Side-chain substitutions in a minibinder against N-(5'-phosphoribosyl)anthranilate isomerase

An aspartate in a surface loop marks the site on the target, N-(5'-phosphoribosyl)anthranilate isomerase, that is addressed here by a helical minibinder of 72 residues. All structures and effects described are computed, and none is measured by experiment.

Target sequence: MNSYKSNSSKQSCKVKICGTTSIHDACLAADAGADYSGILVDVAVSERSLSTSQAVEIASASPIPTVLLLYNRTTSDIHEAVSKIRPFAVQLLGTETPQQVEELRHLVTCQLWKSVYLPAGNPENVNTPAVREQMQAYCDAGADFLLFDSVDMSVDPPRYGGTGKTCDWNVAAELIAESPLPVFFAGGIRPDNVKSAIETIAPYGIDLCSGVEASKGVKDKQKLAHLMEQVEKSQNP

Starting binder: NLEEYLRQMEEVAGEIRRAEAEIARVIEENPGKVETDEDVPAELQRLDLGLAALERQYRHLAFKAEKEARRQ

This is the structural model for those sequences.
Amino acid sequence: MNSYKSNSSKQSCKVKICGTTSIHDACLAADAGADYSGILVDVAVSERSLSTSQAVEIASASPIPTVLLLYNRTTSDIHEAVSKIRPFAVQLLGTETPQQVEELRHLVTCQLWKSVYLPAGNPENVNTPAVREQMQAYCDAGADFLLFDSVDMSVDPPRYGGTGKTCDWNVAAELIAESPLPVFFAGGIRPDNVKSAIETIAPYGIDLCSGVEASKGVKDKQKLAHLMEQVEKSQNP
Amino acid sequence: NLEEYLRQMEEVAGEIRRAEAEIARVIEENPGKVETDEDVPAELQRLDLGLAALERQYRHLAFKAEKEARRQ
């Protein structure tokens, strides 16, 4: 009987670079060693949002798998977008229900990733039993990955993602340790804090957007290199 | 337990190989028909969905096996 021995190579933290707006930036992420590139399509509140045709061009040329980010679209619209863009995965950014995830599971072959939002700031604001139930419901519905991101409840309406704020890392670590699915961690990650975040949270991967940009929607080669250096140091302390 | 997860992964891997072979067979036996809106594209879609389900099952088992191995 062969022993199971691939643990060290499978234990490295994955890196997703989100908000990709050009083929050039997809290539920069790939050259730096990132595992995934994220593209937002028709997300009205995002300055990084692209059209379907722009996403097709970038996804087809990208050296690394493309994650398509969609926000509260109908099942039919998601199916059509997937058929055109042919992404590796769809990340559902909004309030999409486990029932909708289950419907999509029967229509698309790509992976389904679901954003789960944690309140930024005070850890007492996190209802961990409710979050655990939510995570399990998406797992049962057929989601492949979860992504933790922040929500700013101090504003009206609440701001989901893109807040620049971070949730309590110890709360995230607790939820991840018990998670039925692998979890990416997002929200406030930068090259100068990513090593500490990985060591504290122990996520399957990290997800960054603005923390490696020269300006909104433009990736910075040196920040990407610094990020990946810090990620590697977290694997070999 | 880790041994049980690894055994199940081996079984699912066999199912994946069979599903891939069936998809390849359908494509090979229907040259030029894969791109049309006929019965062959619908059959391939059903087979692709089935394969994706098996691959998801394999990944889920691998995740469980990895967690179990770290506990040991």
């Amino acid at each position: 009987m062969n022993s199971y021995k691939s643990n060290s190579s499978k234990q490295s933290c994955k890196v997703k670079i989100c908000g990709t707006t050009s083929i050039h930036d997809a290539c920069l992420a790939a050259d730096a060693g990132a595992d995934y590139s994220g593209i937002l399509v028709d997300v009205a509140v995002s300055e990084r949002s692209l059209s379907t045709s722009q996403a097709v061009e970038i996804a087809s040329a990208s050296p690394i798998p493309t994650v398509l980010l969609l926000y509260n679209r109908t099942t039919s619209d998601i199916h059509e977008a997937v058929s055109k863009i042919r992404p590796f995965a769809v990340q559902l950014l909004g309030t999409e229900t486990p029932q909708q995830v289950e419907e999509l599971r029967h229509l698309v072959t790509c992976q389904l990733w679901k954003s789960v939002y944690l309140p930024a700031g005070n850890p007492e604001n996190v209802n961990t039993p409710a979050v655990r139930e939510q995570m399990q419901a998406y797992c049962d519905a057929g989601a492949d990955f979860l992504l933790f991101d922040s929500v700013d409840m101090s504003v009206d309406p609440p701001r989901y993602g893109g807040t620049g704020k971070t949730c309590d890392w110890n709360v995230a670590a607790e939820l991840i340790a018990e998670s039925p699915l692998p979890v990416f961690f997002a929200g406030g990650i930068r090259p100068d804090n990513v090593k500490s975040a990985i060591e504290t949270i122990a996520p399957y991967g990290i997800d960054l957007c603005s923390g490696v940009e020269a300006s909104k929607g433009v990736k910075d080669k040196q920040k990407l290199a610094h990020l990946m250096e810090q990620v590697e140091k977290s694997q070999n302390p | 337990n880790l041994e049980e997860y690894l055994r199940q992964m081996e079984e699912v891997a066999g199912e994946i190989r069979r599903a891939e072979a069936e998809i390849a067979r359908v494509i090979e036996e229907n040259p030029g028909k894969v791109e049309t809106d006929e019965d062959v594209p619908a059959e391939l879609q059903r087979l692709d969905l089935g394969l994706a389900a098996l691959e998801r099952q394999y990944r889920h088992l691998a995740f469980k096996a990895e967690k179990e191995a770290r506990r040991q």

The aspartate is target D144. In the starting design, R59 on the binder's second helix forms a salt bridge with it, and binder R56 lies against it, close to the like charge of target R105. Earlier in that helix, L49 and A52 meet the target stretch from H106 to T109. Further along, F63 rests on target P180, L181 and P182, and K67 hydrogen-bonds to the nearby backbone.

1. The first candidate carries H60->L, replacing a second-helix histidine that only grazes target C139, P180 and L181. By the model, it is more likely to bind than the start, and it becomes the running best. The leucine itself just brushes P180 and L181, but binder R56 gains hydrogen bonds to the backbone of target C139, G142 and A143. The benefit may be indirect, with leucine letting the arginine one turn away settle against the loop.

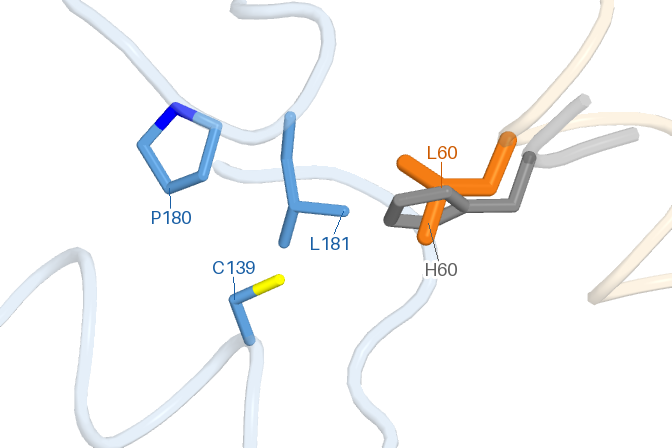
H60->L beside target C139, P180 and L181, with the old side chain in gray, the new one in orange and target residues in blue. Dashes in these pictures mark polar contacts in a single prediction; the discussion ignores those that don't recur across predictions.

2. K33->R/R56->K changes a loop lysine with no lasting target contact and the arginine that bonds to the target backbone and pairs with D144. The model finds this candidate far less likely to bind and cannot place it reliably. Lysine keeps the charge but lacks arginine's branched array of hydrogen-bond donors, a plausible cause, although the substitutions are not separated.

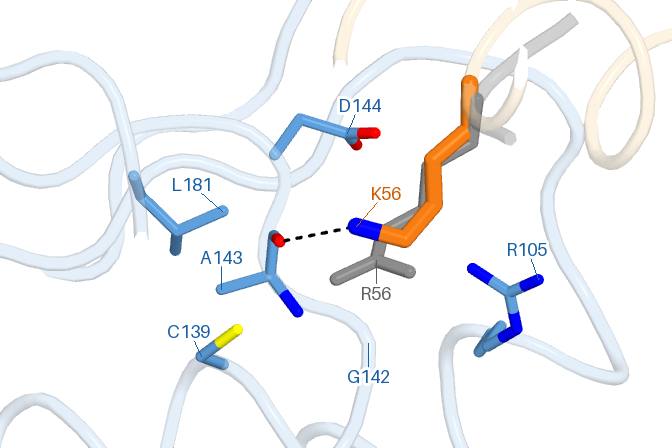
R56->K with target R105, C139, G142, A143 and D144.

3. K67->R replaces the lysine near the end of the second helix that hydrogen-bonds to the backbone of target A177 and S179. Binding is predicted to be more likely, and the substitution is carried forward. Arginine keeps the same partners, while binder L60 now sits firmly against target L181. The longer side chain may reach the backbone in a way that seats the helix better.

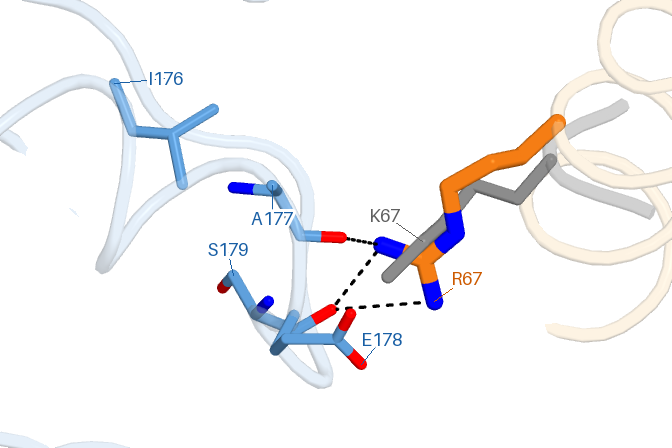
K67->R with target I176, A177, E178 and S179.

4. E35->D/R67->K shortens a loop glutamate outside the interface and restores lysine at the contact with target A177 and S179. Compared with the running best, the modelled candidate is much less likely to bind. The backbone bonds persist and binder F63 gains contact with target P180, but L60 loses its packing against target L181. This fits a preference for arginine at 67, though D35 may share in so large a drop.

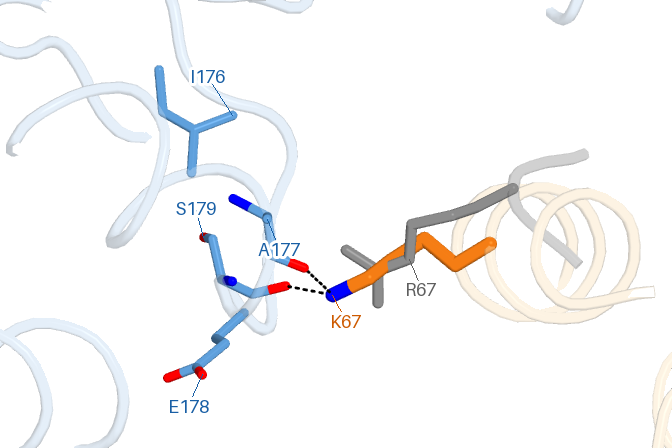
R67->K beside the target stretch from I176 to S179.

5. E66->I puts a branched hydrophobic residue in place of a second-helix glutamate that has no stable target partner. The result is far less likely to bind, according to the model. Isoleucine finds no partner either, so the contacts do not explain the loss.

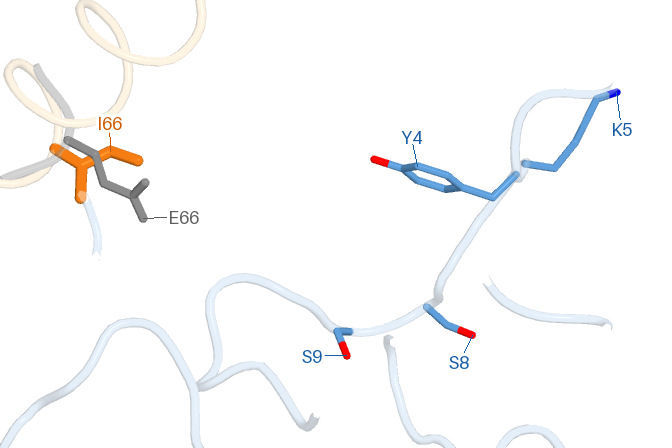
E66->I with target Y4, K5, S8 and S9.

6. A62->K/R67->E alters a second-helix alanine that makes no regular contact and reverses the charge of the arginine bonded to target A177 and S179. The model rates the pair less likely to bind. The binder adopts a different pose, with E67 just reaching target K221 and K62 unengaged. Glutamate cannot donate hydrogen bonds to backbone carbonyls, which probably frees this end of the helix.

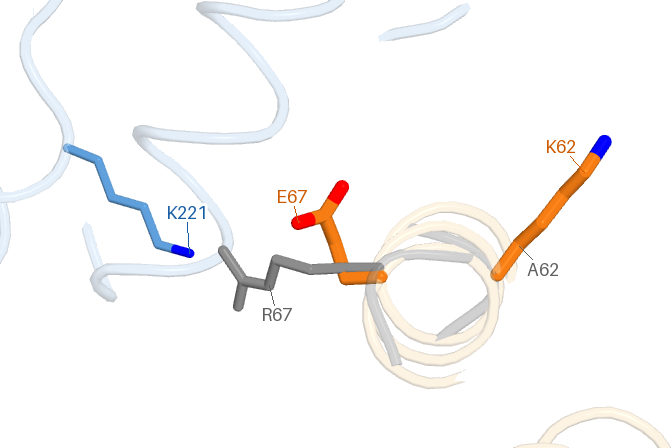
A62->K/R67->E with target K221, the old binder overlaid on the new pose.

7. In R56->S/A62->F, serine replaces the arginine held against the target's D144 loop, and phenylalanine replaces the noncontacting alanine. Binding becomes far less likely in the model, and no dependable pose emerges. Serine is presumably too short to reach the loop, although an effect of F62 cannot be excluded.

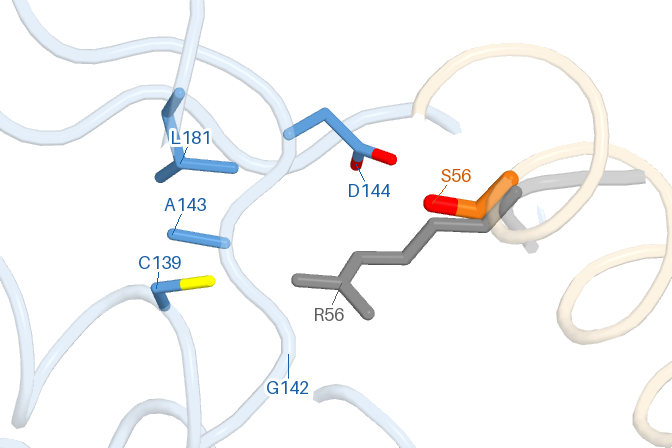
R56->S overlaid on the earlier design's pose, with target C139, G142, A143 and D144.

8. R56->M/R70->L removes the same arginine along with another, late in the second helix, that has no persistent contact. This candidate is also predicted to be much less likely to bind, and its placement is uncertain. Methionine offers length without charge or hydrogen-bond donors, suggesting that packing alone is insufficient at 56, though L70 is not tested separately.

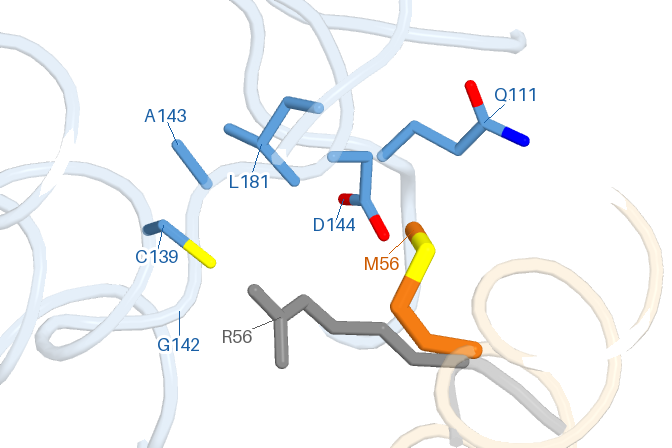
R56->M overlaid on the earlier design's pose, with target Q111, C139, G142, A143 and D144.

9. A52->N/F63->Y adds polar groups where the binder's alanine meets target T109 and its phenylalanine meets target L181 and P182. By the model, the candidate is far less likely to bind. Both new residues keep those partners, so the contacts give no clear cause. Burying an amide or hydroxyl without a new hydrogen bond could be costly at either position.

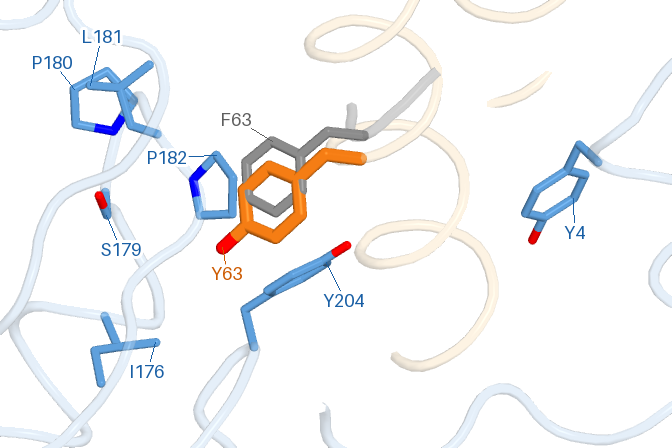
F63->Y with target Y4, P180, L181, P182 and Y204.

10. L6->T/L49->N changes a first-helix leucine, which has no stable contact in the running best, and the leucine lying across target H106, L107, V108 and T109. The computed result is a design less likely to bind. T6 stays unengaged, and N49 only skims H106 and T109. Lost hydrophobic packing at 49 is the likelier explanation.

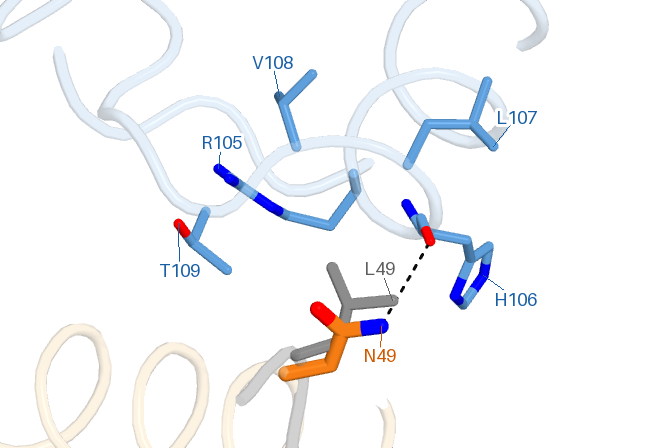
L49->N with target H106, L107, V108 and T109.

11. R67->I, made alone, replaces the arginine that bonds to the backbone of target A177 and S179. The model judges binding less likely. Isoleucine holds no contact with the target, and binder L60 again loses its packing on target L181. Position 67 appears to need a long hydrogen-bond donor, which also supports packing two turns away.

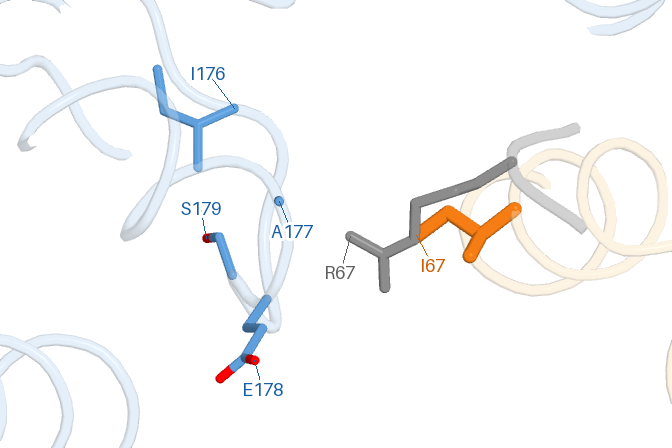
R67->I with target I176, A177, E178 and S179.

12. R56->V changes only the arginine that engages target C139, G142, A143 and D144. The candidate is far less likely to bind by the model, which settles on no trustworthy pose. Replacing R56 is thus enough for a large loss, probably because valine can supply neither the backbone bonds nor the salt bridge.

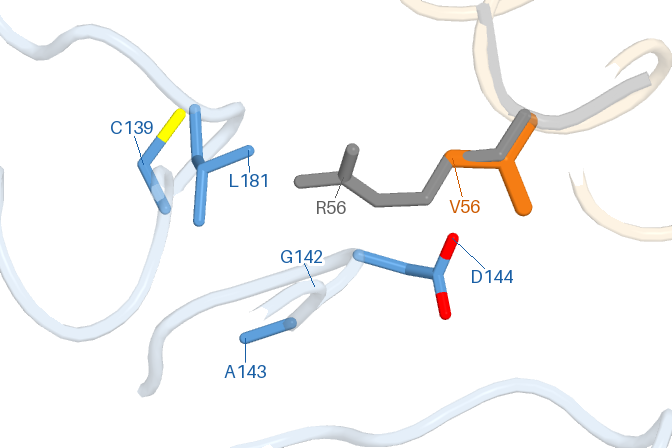
R56->V overlaid on the earlier design's pose, with target C139, G142, A143 and D144.

13. L61->A/E66->D shortens two second-helix residues, neither in regular contact with the target. This pair makes the modelled design more likely to bind, and both substitutions enter the running best. A61 remains outside the interface, and D66 lightly touches target Q11. So slight a contact hardly explains the gain, and neither substitution can be credited alone.

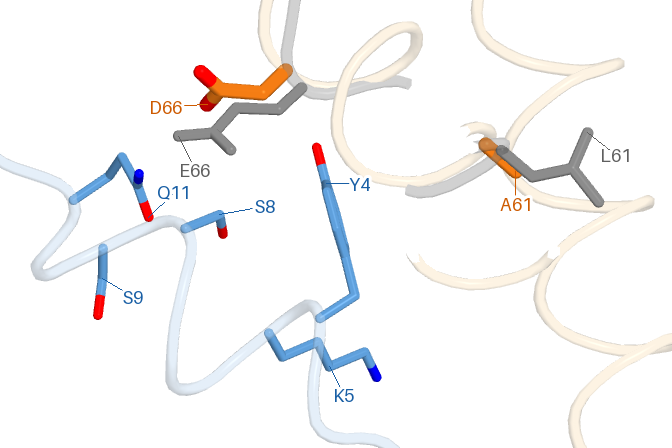
L61->A/E66->D with target Y4, K5, S8, S9 and Q11.

14. R56->Y/A65->M puts an aromatic ring in place of the arginine at the target's D144 loop and enlarges a second-helix alanine with no lasting contact. The prediction is that binding is much less likely, with no reliable placement. Tyrosine's bulk and hydroxyl apparently cannot stand in for a guanidinium group, while the part played by M65 is unknown.

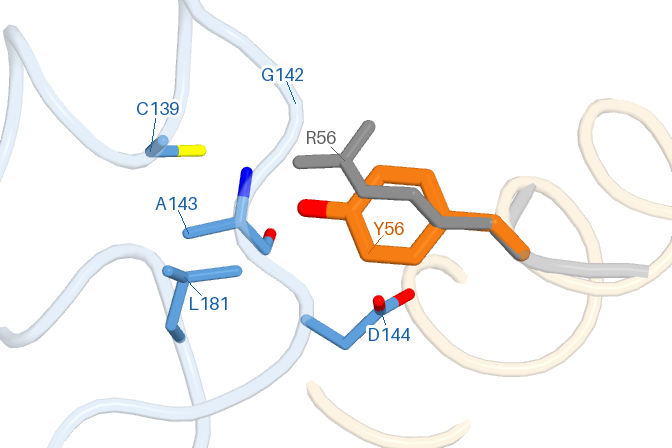
R56->Y overlaid on the earlier design's pose, with target C139, G142, A143 and D144.

15. L49->T replaces just the leucine that covers target H106 through T109. The model ranks it less likely to bind than the running best. Threonine retains only a glancing contact with T109. As with asparagine, a smaller polar side chain seems unable to span this patch.

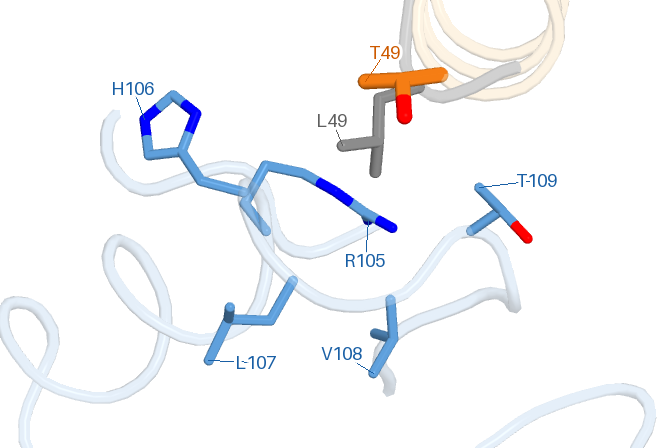
L49->T beside the target stretch from R105 to T109.

16. L49->F/R59->A enlarges that leucine and removes the arginine that rests on target Q111 and pairs with D144. Binding is less likely by the model, so the running best stands. F49 keeps the leucine's partners, but A59 is unengaged and the pose shifts. Binder R56 loses its bonds to target C139 and G142 and moves against the like-charged target R105. R59 may help hold R56 in register, although the larger ring at 49 could also drive the shift.

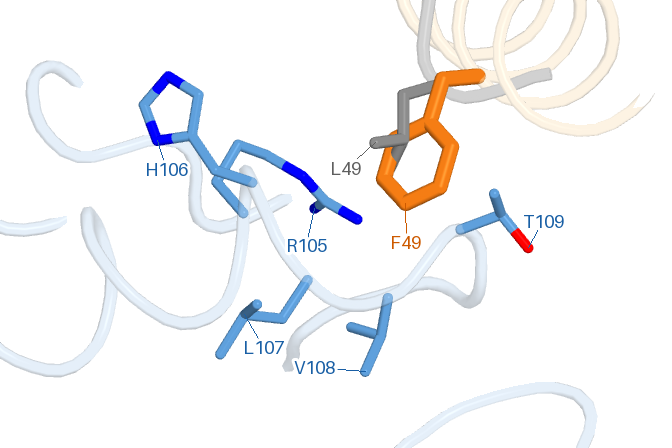
L49->F with target R105, H106, L107, V108 and T109.

The best design overall is candidate 13, which carries H60->L/L61->A/E66->D/K67->R. By the model, it is far more likely to bind than the start, and its interface is predicted with confidence.

Final binder: NLEEYLRQMEEVAGEIRRAEAEIARVIEENPGKVETDEDVPAELQRLDLGLAALERQYRLAAFKADREARRQ

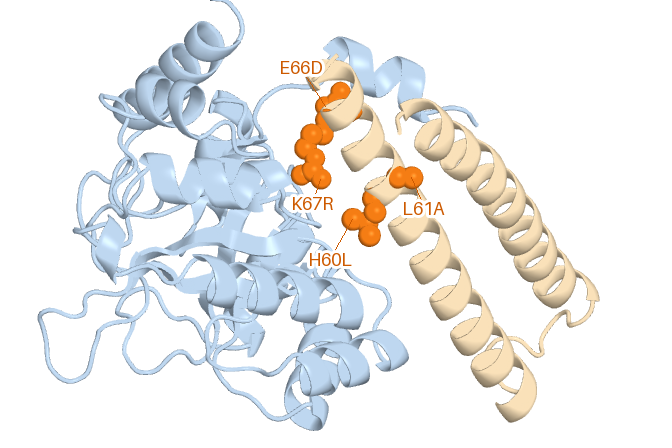
The final complex, with the target in pale blue, the binder in pale orange and side chains that differ from the start as orange spheres.

The predictions favor a helix that presents arginines to the target's exposed backbone and acidic residues. Binder R56 is central, bonding to the backbone of target C139, G142 and A143 and pairing with D144, and every candidate lacking it is far less likely to bind in the model. R59 shares D144 and appears worth keeping. At binder position 67, arginine is favored over lysine or isoleucine against the backbone of target A177 and S179. In the final design, binder R71 also engages target A177 and E178, though no candidate tests it.

Around these arginines, the predictions favor nonpolar packing: leucine at 49 across target H106 to T109, and leucine at 60 on target L181. The best design also keeps A52 on target T109, F63 on target L181 and P182, and an acidic residue at 66. The results argue against replacing R56, placing small polar residues at 49, adding polar groups at 52 and 63 together, removing the hydrogen-bond donor at 67, or putting isoleucine at 66.